# Reading a Nanobody Interface on a DUF5071 Domain

The target is a DUF5071 domain-containing protein from Bacillota; DUF marks a domain of unknown function. The binder is a nanobody of 125 residues.

Target sequence: MSEGAKLEDIYKLIKDLSWNNPEHVQRDAVKELSNLKDEDVILLAKQSNDLCSKPCWDNAAIVLKNIGYPANAMALPYLMEWFQDITWPGVRPIITTLKDIETKILIPHIKNASISAINENDDCWANGLVYLIKELNLDQADFNNDKLFWKLEKIADR

Starting binder sequence: QVQLQESGGGLVQAGGSLRLSCAASGGTISDYKMGWFRQAPGKEREFVAASYGSGGRAYYADSVRGRFTISRDNAKNTVYLEMNSLKPEDTAVYYCAAKVPDYEDQTADDIRVFWGQGTQVTVSS

Predicted structure:
């Protein structure tokens, strides 16, 4: 079958992650999708209303954790967006996934997301990124730009 | 195992309001992610609203955002769905569900969802 047919199989498995499906359907989808790598992992990490919608997010986070680094590397920029609200489904497994990755790999992604949260004046996202930074045991020394971290904290506190 | 019983359904005119209740027994709602789903005739069951544990925010399907509110009363071990500005397309059987929350070391084998029997909501024009 063509590449498009394989992509359709992945789309179906992602929809099978949804909470409204029978438990065995959800479990099988998690197991099957845990073999994804490279650009295909973006489909799990890029949250959308049409494919990987909110009732899928818990299970998508488990999949991304099972895949692990470096196979999930292409998901990292999108995983920063999961911290727009730390109460969102799947955030805990995502934190676990990120803890297994070297700090030097994570820092550029955290910086880029922090700049975006500041520029958008997004209090909830700033709060989520500060929460992540603390969970990773990082501080301003890990960010060579002191003003970025303090700016982020100031917006997070509002 | 936790058992869920919905109540509060009924017939209401468009623009009206209903409050659904989901009483839990055999388990404590604070230990679960609690959610509401609905199934209209001839359609698949669809997500409506969910509340993740204590301290968690509620999240909603786009079709009900701003009109429906999920809440919890831990003392009564009960979850509610307040439905306002009801439309004929909200007509469905509404199900309460309890899902085990996210754990750091959770695997596919840990996935569990418990369902109520449902309560009918009918919105007439």
């Amino acid at each position: 079958m063509s590449e498009g047919a394989k992509l359709e199989d992945i789309y179906k498995l992602i929809k099978d992650l949804s909470w409204n499906n029978p438990e065995h359907v959800q479990r099988d989808a998690v197991k099957e999708l845990s073999n994804l790598k490279d650009e295909d992992v973006i489909l799990l990490a890029k949250q959308s209303n049409d494919l990987c919608s909110k009732p899928c997010w818990d299970n998508a986070a488990i999949v991304l954790k099972n895949i692990g680094y470096p196979a999930n590397a292409m998901a990292l920029p999108y995983l920063m967006e999961w911290f727009q609200d730390i109460t969102w489904p799947g955030v805990r497994p995502i934190i676990t996934t990120l803890k297994d990755i070297e700090t030097k790999i994570l820092i550029p992604h955290i910086k880029n997301a922090s700049i975006s949260a500041i520029n958008e004046n997004d209090d909830c996202w700033a709060n989520g990124l500060v929460y992540l930074i603390k969970e990773l045991n990082l501080d301003q020394a890990d960010f060579n730009n002191d003003k970025l971290f303090w700016k982020l904290e100031k917006i997070a506190d509002r | 195992q936790v058992q869920l019983q919905e109540s509060g359904g009924g017939l209401v005119q468009a623009g009206g309001s209903l409050r659904l209740s989901c009483a839990a027994s055999g388990g404590t709602i604070s230990d679960y992610k609690m959610g509401w789903f609905r199934q209209a005739p001839g359609k698949e069951r669809e997500f409506v609203a969910a509340s993740y544990g204590s301290g968690g925010r509620a999240y909603y399907a786009d079709s009900v955002r701003g009109r429906f509110t999920i809440s919890r009363d831990n003392a009564k071990n009960t979850v509610y769905l307040e439905m306002n500005s009801l439309k004929p397309e909200d007509t469905a059987v509404y199900y309460c569900a309890a899902k085990v929350p996210d754990y750091e070391d959770q695997t596919a084998d840990d996935i569990r969802v418990f369902w109520g029997q449902g309560t009918q909501v009918t919105v007439s024009s």

Residues are numbered sequentially along each chain, so the nanobody numbers follow no antibody scheme. Every structure and every outcome here comes from a prediction model; nobody has measured binding.

The site combines helices with the loops between them. Target Trp19, Asn20 and Asn21 lie in one loop, and Ile86 to Pro89 in another. Helices supply Glu23, Arg27 and Lys31, then Lys54, Asp58, Ile62 and Lys65, then Arg92, Pro93 and Thr96. The surface therefore mixes exposed aromatic and aliphatic groups with charges of both signs. In the starting model, binder Lys33 (CDR1) and Lys99 (CDR3) both pack on Trp19 and form salt bridges with Asp58, while the rest of CDR3 runs past Ile62, Arg27 and Lys31.

## CDR3 and CDR2 around Trp19

What happens if a small CDR3 residue beside Trp19 becomes a large aromatic one, through A97F? The mutation is predicted to be strongly advantageous, and this candidate becomes the parent. Ala97 only grazes target Trp19, whereas Phe97 packs against it. Lys33 gives up its contacts with Trp19 and Asp58 and instead hydrogen-bonds to the backbone of Thr87. A plausible reason for the gain is that an aromatic, hydrophobic side chain suits Trp19 better than a methyl group.

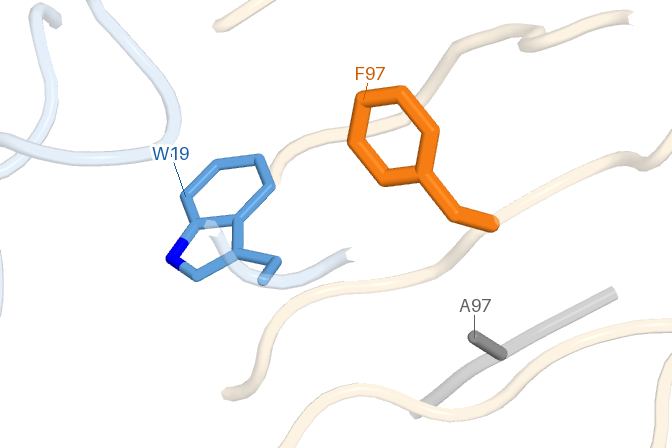
Close-up of A97F beside target Trp19, with the old side chain in gray, the new one in orange and the target's residue in blue. In every panel, a dashed line is a polar contact in that particular model; the text counts only contacts that most of the models share.

What if four positions change together, R57F in CDR2 and K99Y/P101L/V113T in CDR3? Predicted affinity is higher, and the quadruple mutant is the new parent. Arg57 merely skirts Gln84, Asp85 and Cys124; Phe57 packs on Thr87. Lys99 trades its salt bridge with Asp58 for Tyr99, which packs on Trp19, Asp58 and Asn59 and hydrogen-bonds to Asn59. Leu101 finds Ile62 where Pro101 had no steady partner. Thr113 exchanges Val113's contact with Trp19 for contacts with Glu23 and Gln26. The binder also shifts, and Lys33 regains its salt bridge with Asp58. The gain belongs to the group, since nothing here separates the four.

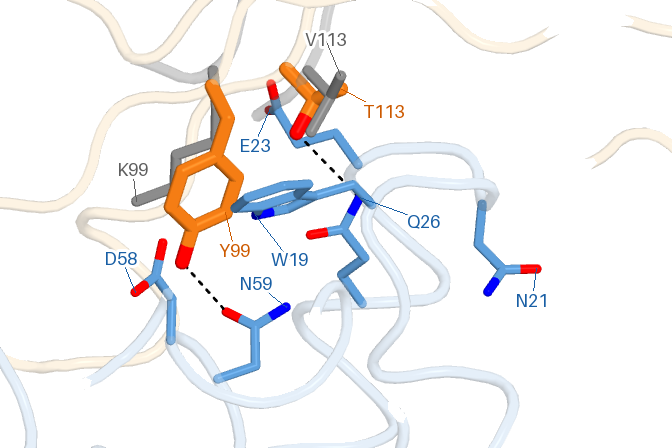
Close-up of K99Y and V113T, the old binder laid onto the new pose, with target Trp19, Asn21, Glu23, Gln26, Asp58 and Asn59.

## The CDR2 edge and the aromatic pair in CDR3

Can CDR2 position 58, at the margin of the interface near Thr87, take a larger aliphatic side chain, A58L? The mutation is predicted to be severely damaging, so the parent stays. Yet Leu58 grazes Thr87 just as Ala58 does. The losses appear in CDR3: Gln106 no longer packs on Thr96, and the backbones of Ala108 and Asp109 lose hydrogen bonds to Arg27. The extra bulk may disturb the fit, but the contacts do not show how.

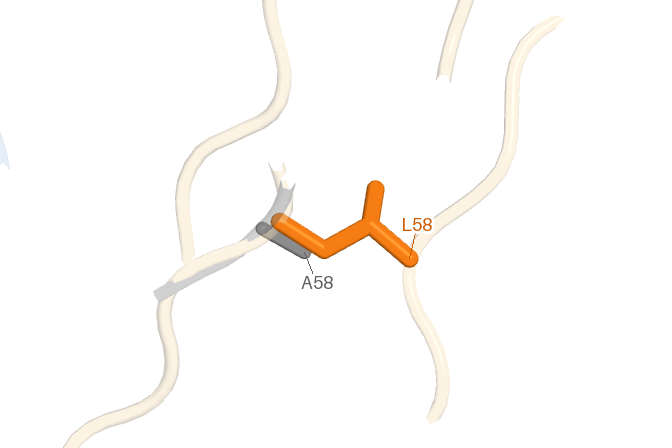
Close-up of A58L, where no target residue is close enough to be drawn.

Asp58 is acidic, so would a positive charge at CDR3 position 99 serve, as in Y99R? This candidate is predicted to destabilize the complex badly: the model no longer settles on a binding arrangement, and the parent is kept. Tyr99 had packed on Trp19, Asp58 and Asn59 and hydrogen-bonded to Asn59. Arginine offers charge but no aromatic ring, which may be what this mixed patch misses.

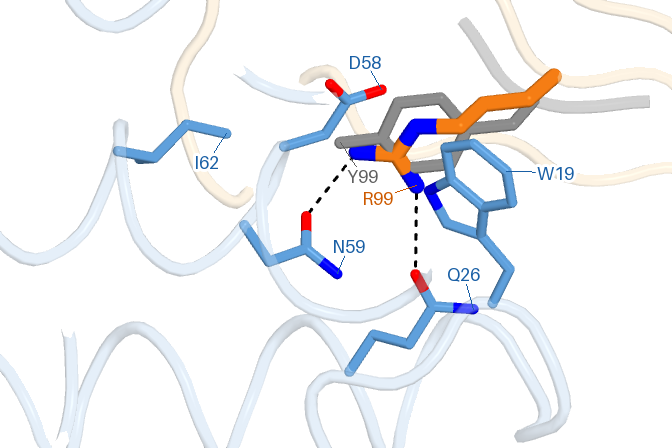
Close-up of Y99R with target Trp19, Gln26, Asp58, Asn59 and Ile62.

How much does one hydroxyl group matter in CDR3 beside Trp19, if F97Y is made? A great deal, it seems: predicted affinity is far lower, no dependable placement of the binder emerges, and the parent is unchanged. Phe97 packs on Trp19 alone. Tyrosine keeps the ring but adds a polar group, perhaps poorly accommodated in a contact that is otherwise hydrophobic.

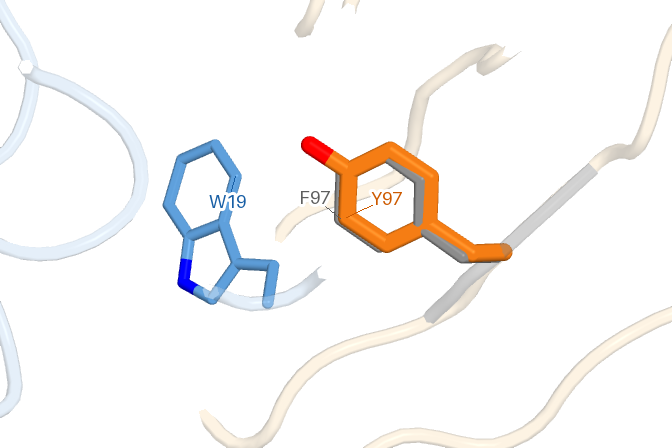
Close-up of F97Y, the variant laid onto the earlier design's pose, with target Trp19.

## The CDR3 loop along Ile62 and Arg27

Gln106, in CDR3, packs on Ile62, Lys65 and Thr96, and its side chain hydrogen-bonds to the backbone of Pro93. What does Q106L do? It is predicted to be advantageous, and the mutant becomes the parent. Leu106 gives up that hydrogen bond but packs on Ala61, Ile62, Lys65, Pro93 and Thr96. Tyr103 now reaches Asp58 with a hydrogen bond, while contacts with Gln26 and Arg27 thin out further along the loop. A hydrophobic side chain probably suits the surface around Ile62 and Pro93 better than an amide.

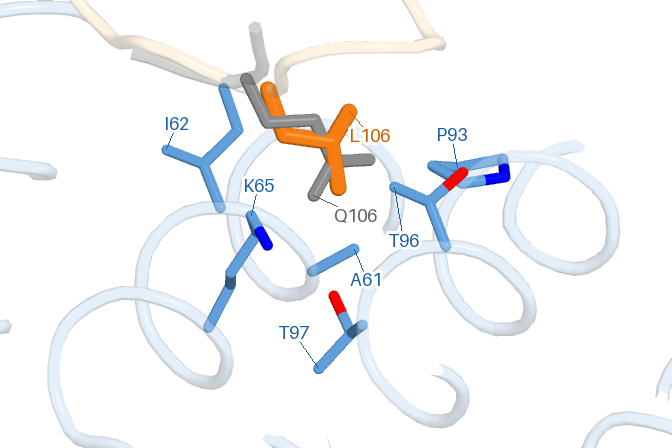
Close-up of Q106L with target Ala61, Ile62, Lys65, Pro93, Thr96 and Thr97.

Can Ile111, also in CDR3, become smaller and more polar, as I111T? The mutation is predicted to be severely damaging, with no stable binding mode found, so the parent remains. Ile111 packs on Ile62, and its backbone hydrogen-bonds to Arg27. Threonine's polarity and smaller size may suit this spot poorly.

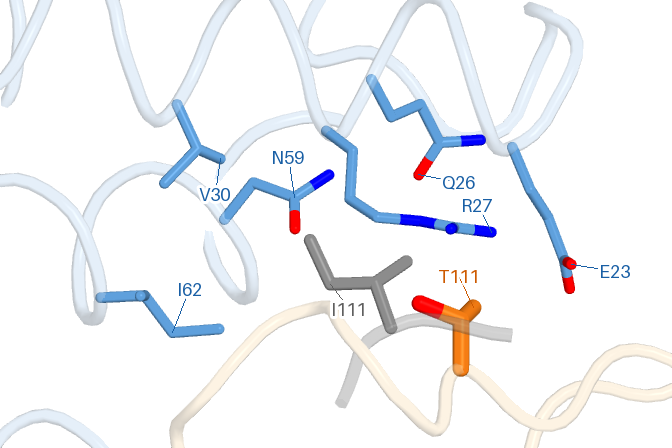
Close-up of I111T with target Glu23, Gln26, Arg27, Val30, Asn59 and Ile62.

## CDR2 by Thr87 and CDR3 by Asp58

What if CDR2 turns more polar through A50S/F57S/Y59Q while CDR3 loses a hydroxyl through Y99F? Predicted affinity is far lower, and the parent holds. Ser50 still packs on Trp19, and Ser57 on Thr87. Gln59 keeps Lys54, Trp88 and Pro89 and even adds hydrogen bonds to Lys54 and Thr87. Phe99, however, loses Asn59, and the neighboring Tyr52 loses Thr87 and Trp88. Those losses may contribute, but no single mutation can be blamed.

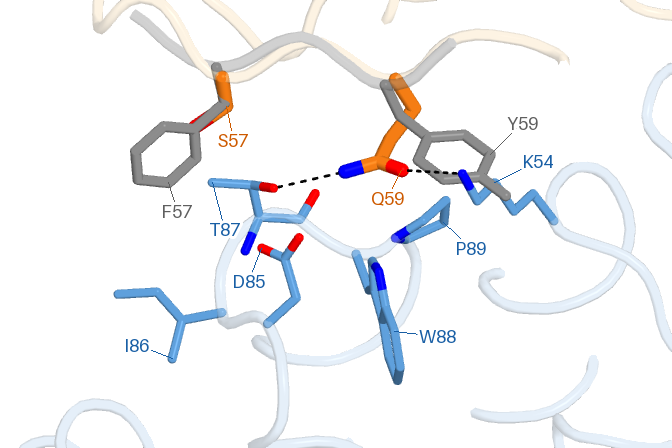
Close-up of Y59Q and F57S with target Lys54, Asp85, Ile86, Thr87, Trp88 and Pro89.

Would a purely aliphatic side chain do at CDR3 position 99, in Y99L alone? It is predicted to destabilize the complex strongly, and the parent is retained. Leu99 packs only on Trp19, where Tyr99 also engages Asp58 and Asn59. Around it, Tyr103 loses its hydrogen bond to Asp58, and Leu101 moves from Ile62 to Asp58. Leucine has neither the ring nor the hydroxyl, a likely reason for the drop.

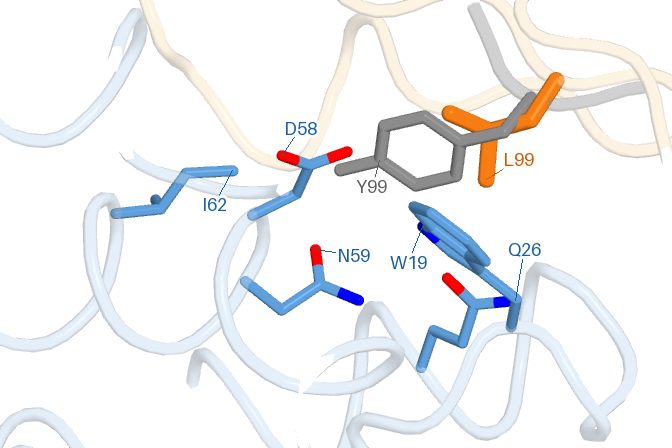
Close-up of Y99L with target Trp19, Gln26, Asp58, Asn59 and Ile62.

How does the complex respond to F57S/A58S in CDR2 with Y103D/A108Y in CDR3? Predicted affinity is lower, and the parent stands. Tyr108 adds packing on Arg27 to that on Val30 and Lys31. Against that, Ser57 has no steady partner, Tyr52 drops Thr87, and Asp103 keeps only a backbone hydrogen bond to Thr96, without Tyr103's contacts to Asp58, Arg92 and Pro93. The losses outnumber the gain, though their shares cannot be separated.

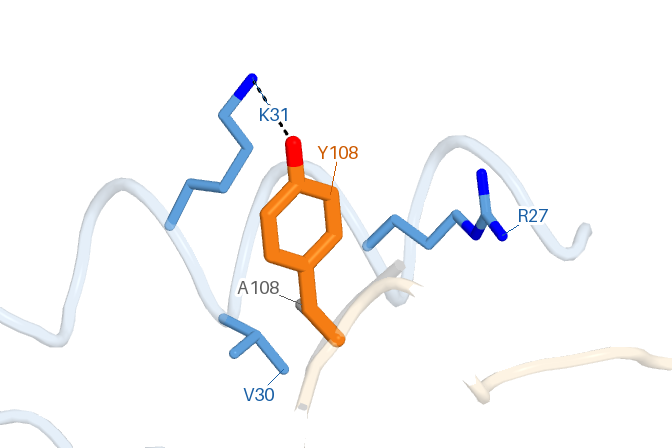
Close-up of A108Y with target Arg27, Val30 and Lys31.

## The far end of CDR3 and the CDR2 tyrosines

If the side chain at CDR3 position 111 stays aliphatic but changes shape, as in I111L, what follows? The mutation is predicted to be tolerated, with affinity essentially unchanged, so the parent is not replaced. Leu111 keeps the backbone hydrogen bond to Arg27 but no longer packs on Ile62, and Asp109 loses its salt bridge with Lys31. Similar size and hydrophobicity may explain the tolerance; the lost contacts would not have suggested it.

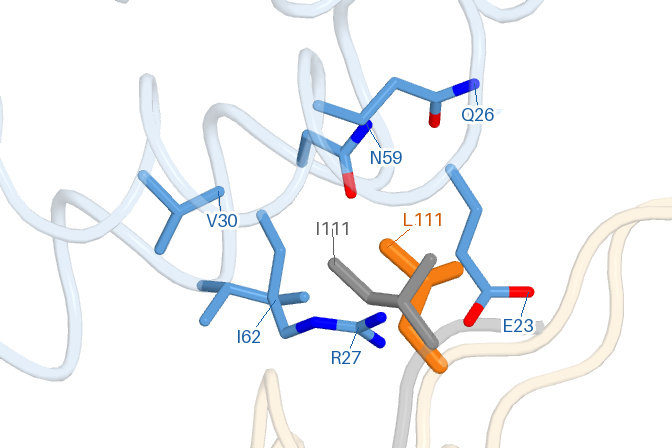
Close-up of I111L with target Glu23, Gln26, Arg27, Val30, Asn59 and Ile62.

What of Y52R/Y59W in CDR2 joined to Y99W/R112G in CDR3? This candidate is predicted to be severely damaging, and the parent survives. Tyr52 had packed on Thr87, Trp88 and Pro89; Arg52 instead sits near Arg92, a like charge. Trp59 gains Trp19 and Thr87 but gives up Trp88. Trp99 keeps Trp19 and Asp58 but not Asn59. Gly112 removes a positive charge near Arg27, yet merely brushes Glu23. Repulsion at Arg52 is one plausible contributor among four changes.

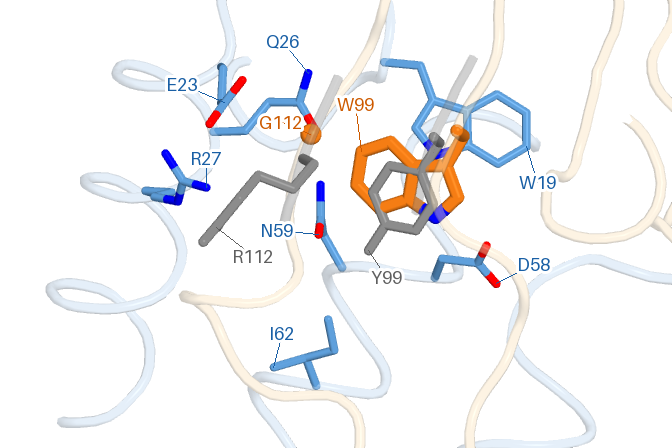
Close-up of Y99W and R112G with target Trp19, Glu23, Gln26, Arg27, Asp58, Asn59 and Ile62.

Can Y59H in CDR2 combine with E104Y/D105N/T107F, at CDR3 positions that only skim Thr96, Lys65 and Ile62? Predicted affinity falls steeply, and the parent is kept. The model finds no reliable arrangement, so there are no new contacts to interpret. Tyr59 had packed on Lys54, Trp88 and Pro89, but the cause could lie with any of the four.

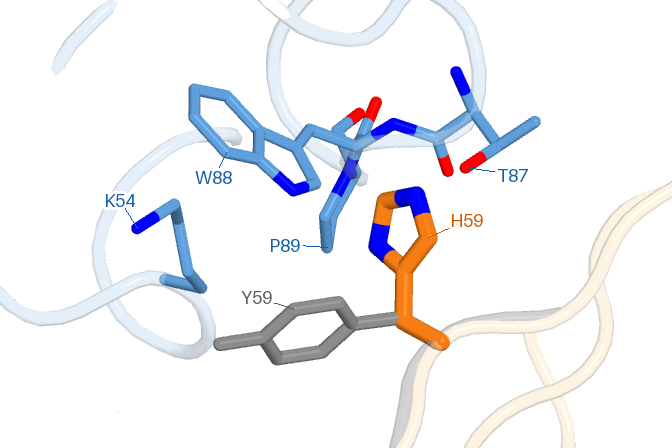
Close-up of Y59H, the variant laid onto the earlier design's pose, with target Lys54, Thr87, Trp88 and Pro89.

## From CDR1 to the CDR3 tip

What if K33I in CDR1, F57R in CDR2 and Y99K/L106M in CDR3 arrive together? They are predicted to destabilize the complex greatly; the binder has no settled position, and the parent remains. Isoleucine cannot replace Lys33's salt bridge with Asp58, and lysine at 99 lacks tyrosine's ring. Either could matter, but the combination hides each contribution.

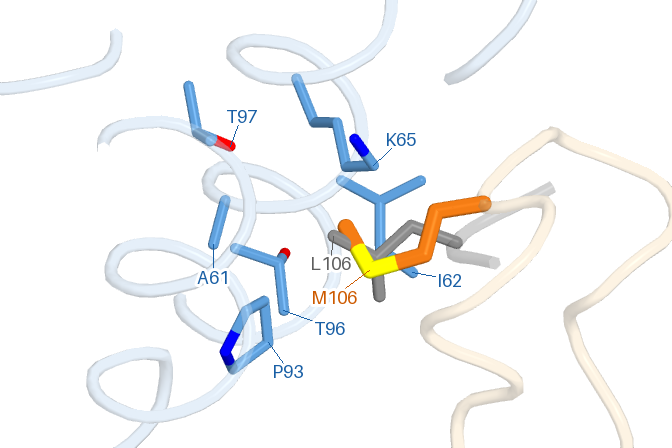
Close-up of L106M with target Ala61, Ile62, Lys65, Pro93, Thr96 and Thr97.

Does a much larger aromatic group fit at CDR3 position 111, in I111W? The mutation is predicted to be severely damaging, so the parent stays. Locally Trp111 looks busy, packing on Glu23, Gln26 and Arg27 and keeping the backbone hydrogen bond to Arg27. Elsewhere, Lys33 no longer packs on Asp58, Ala50 loses Trp19, and Tyr52 loses its hydrogen bond to the backbone of Thr87. Tryptophan's bulk may be bought at the expense of the rest of the interface.

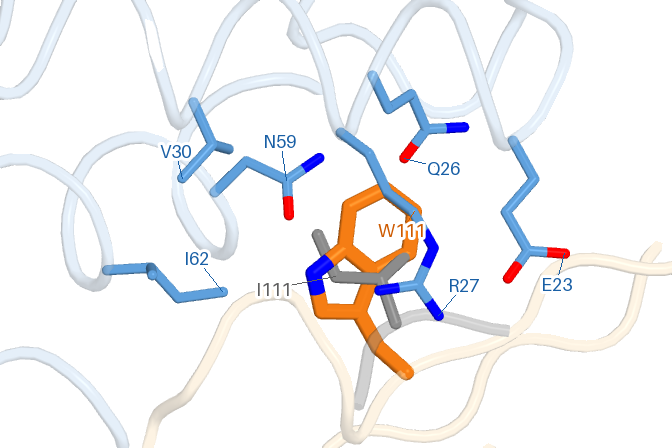
Close-up of I111W with target Glu23, Gln26, Arg27, Val30, Asn59 and Ile62.

Can an acidic side chain stand in for Tyr103 in CDR3, in Y103E? It is predicted to be tolerated, with no clear change in affinity, and the parent is not displaced. Glu103 keeps Pro93 and the backbone hydrogen bond to Thr96, but loses Arg92 and places a negative charge near Asp58. The contacts alone would suggest a cost, and they do not explain its absence.

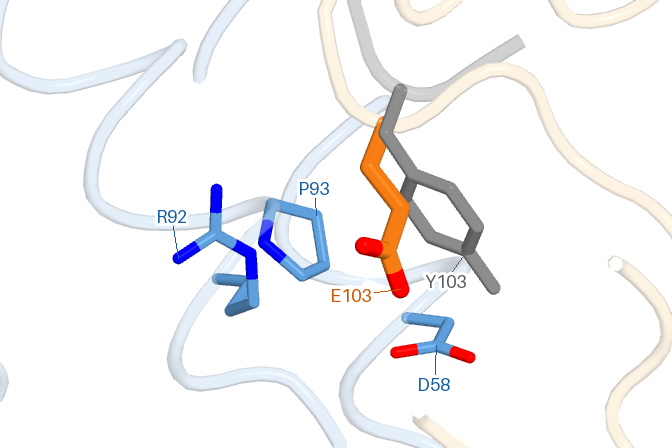
Close-up of Y103E with target Asp58, Arg92 and Pro93.

## The complete interface

The overall best is the parent created by Q106L. It carries R57F, A97F, K99Y, P101L, Q106L and V113T relative to the start, and its predicted affinity is far higher.

Final binder sequence: QVQLQESGGGLVQAGGSLRLSCAASGGTISDYKMGWFRQAPGKEREFVAASYGSGGFAYYADSVRGRFTISRDNAKNTVYLEMNSLKPEDTAVYYCFAYVLDYEDLTADDIRTFWGQGTQVTVSS

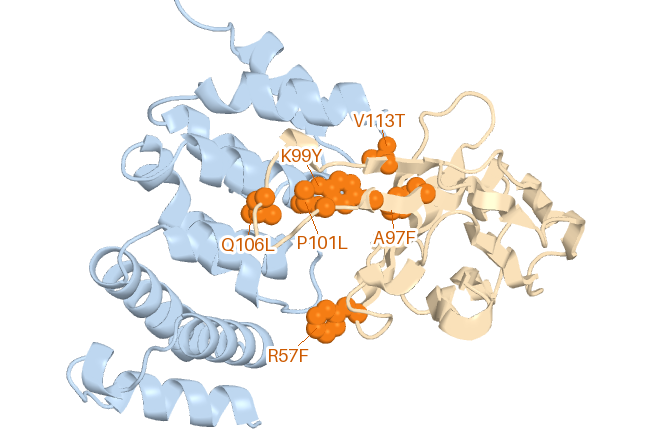
The whole final complex, with the target in pale blue, the binder in pale orange and the side chains that differ from the start as orange spheres.

## What this target wants from a binder

The predictions favor a hydrophobic aromatic residue against Trp19: at position 97, phenylalanine does much better than alanine, and tyrosine does not hold. Position 99 favors tyrosine, which combines a ring for Trp19 with a hydrogen bond to Asn59. Arginine and leucine each fail there alone; phenylalanine, tryptophan and lysine appear only in weaker combinations.

Along Ile62 and Pro93, position 106 favors leucine over glutamine. Position 111 favors a medium-sized aliphatic side chain, isoleucine or leucine, while threonine and tryptophan are both predicted to be costly. Position 103 is more forgiving, accepting tyrosine or glutamate.

In CDR2, position 58 is best left small, since leucine is damaging despite little direct contact. Tyr52, Phe57 and Tyr59 line the Thr87 to Pro89 loop, and keeping them aromatic is the cautious choice, though they were changed only in groups. The same doubt applies to Lys33, whose salt bridge with Asp58 is worth preserving. Above all, the predictions advise against judging a mutation by its local contacts alone: Trp111 gains neighbors while the complex as a whole is predicted to weaken.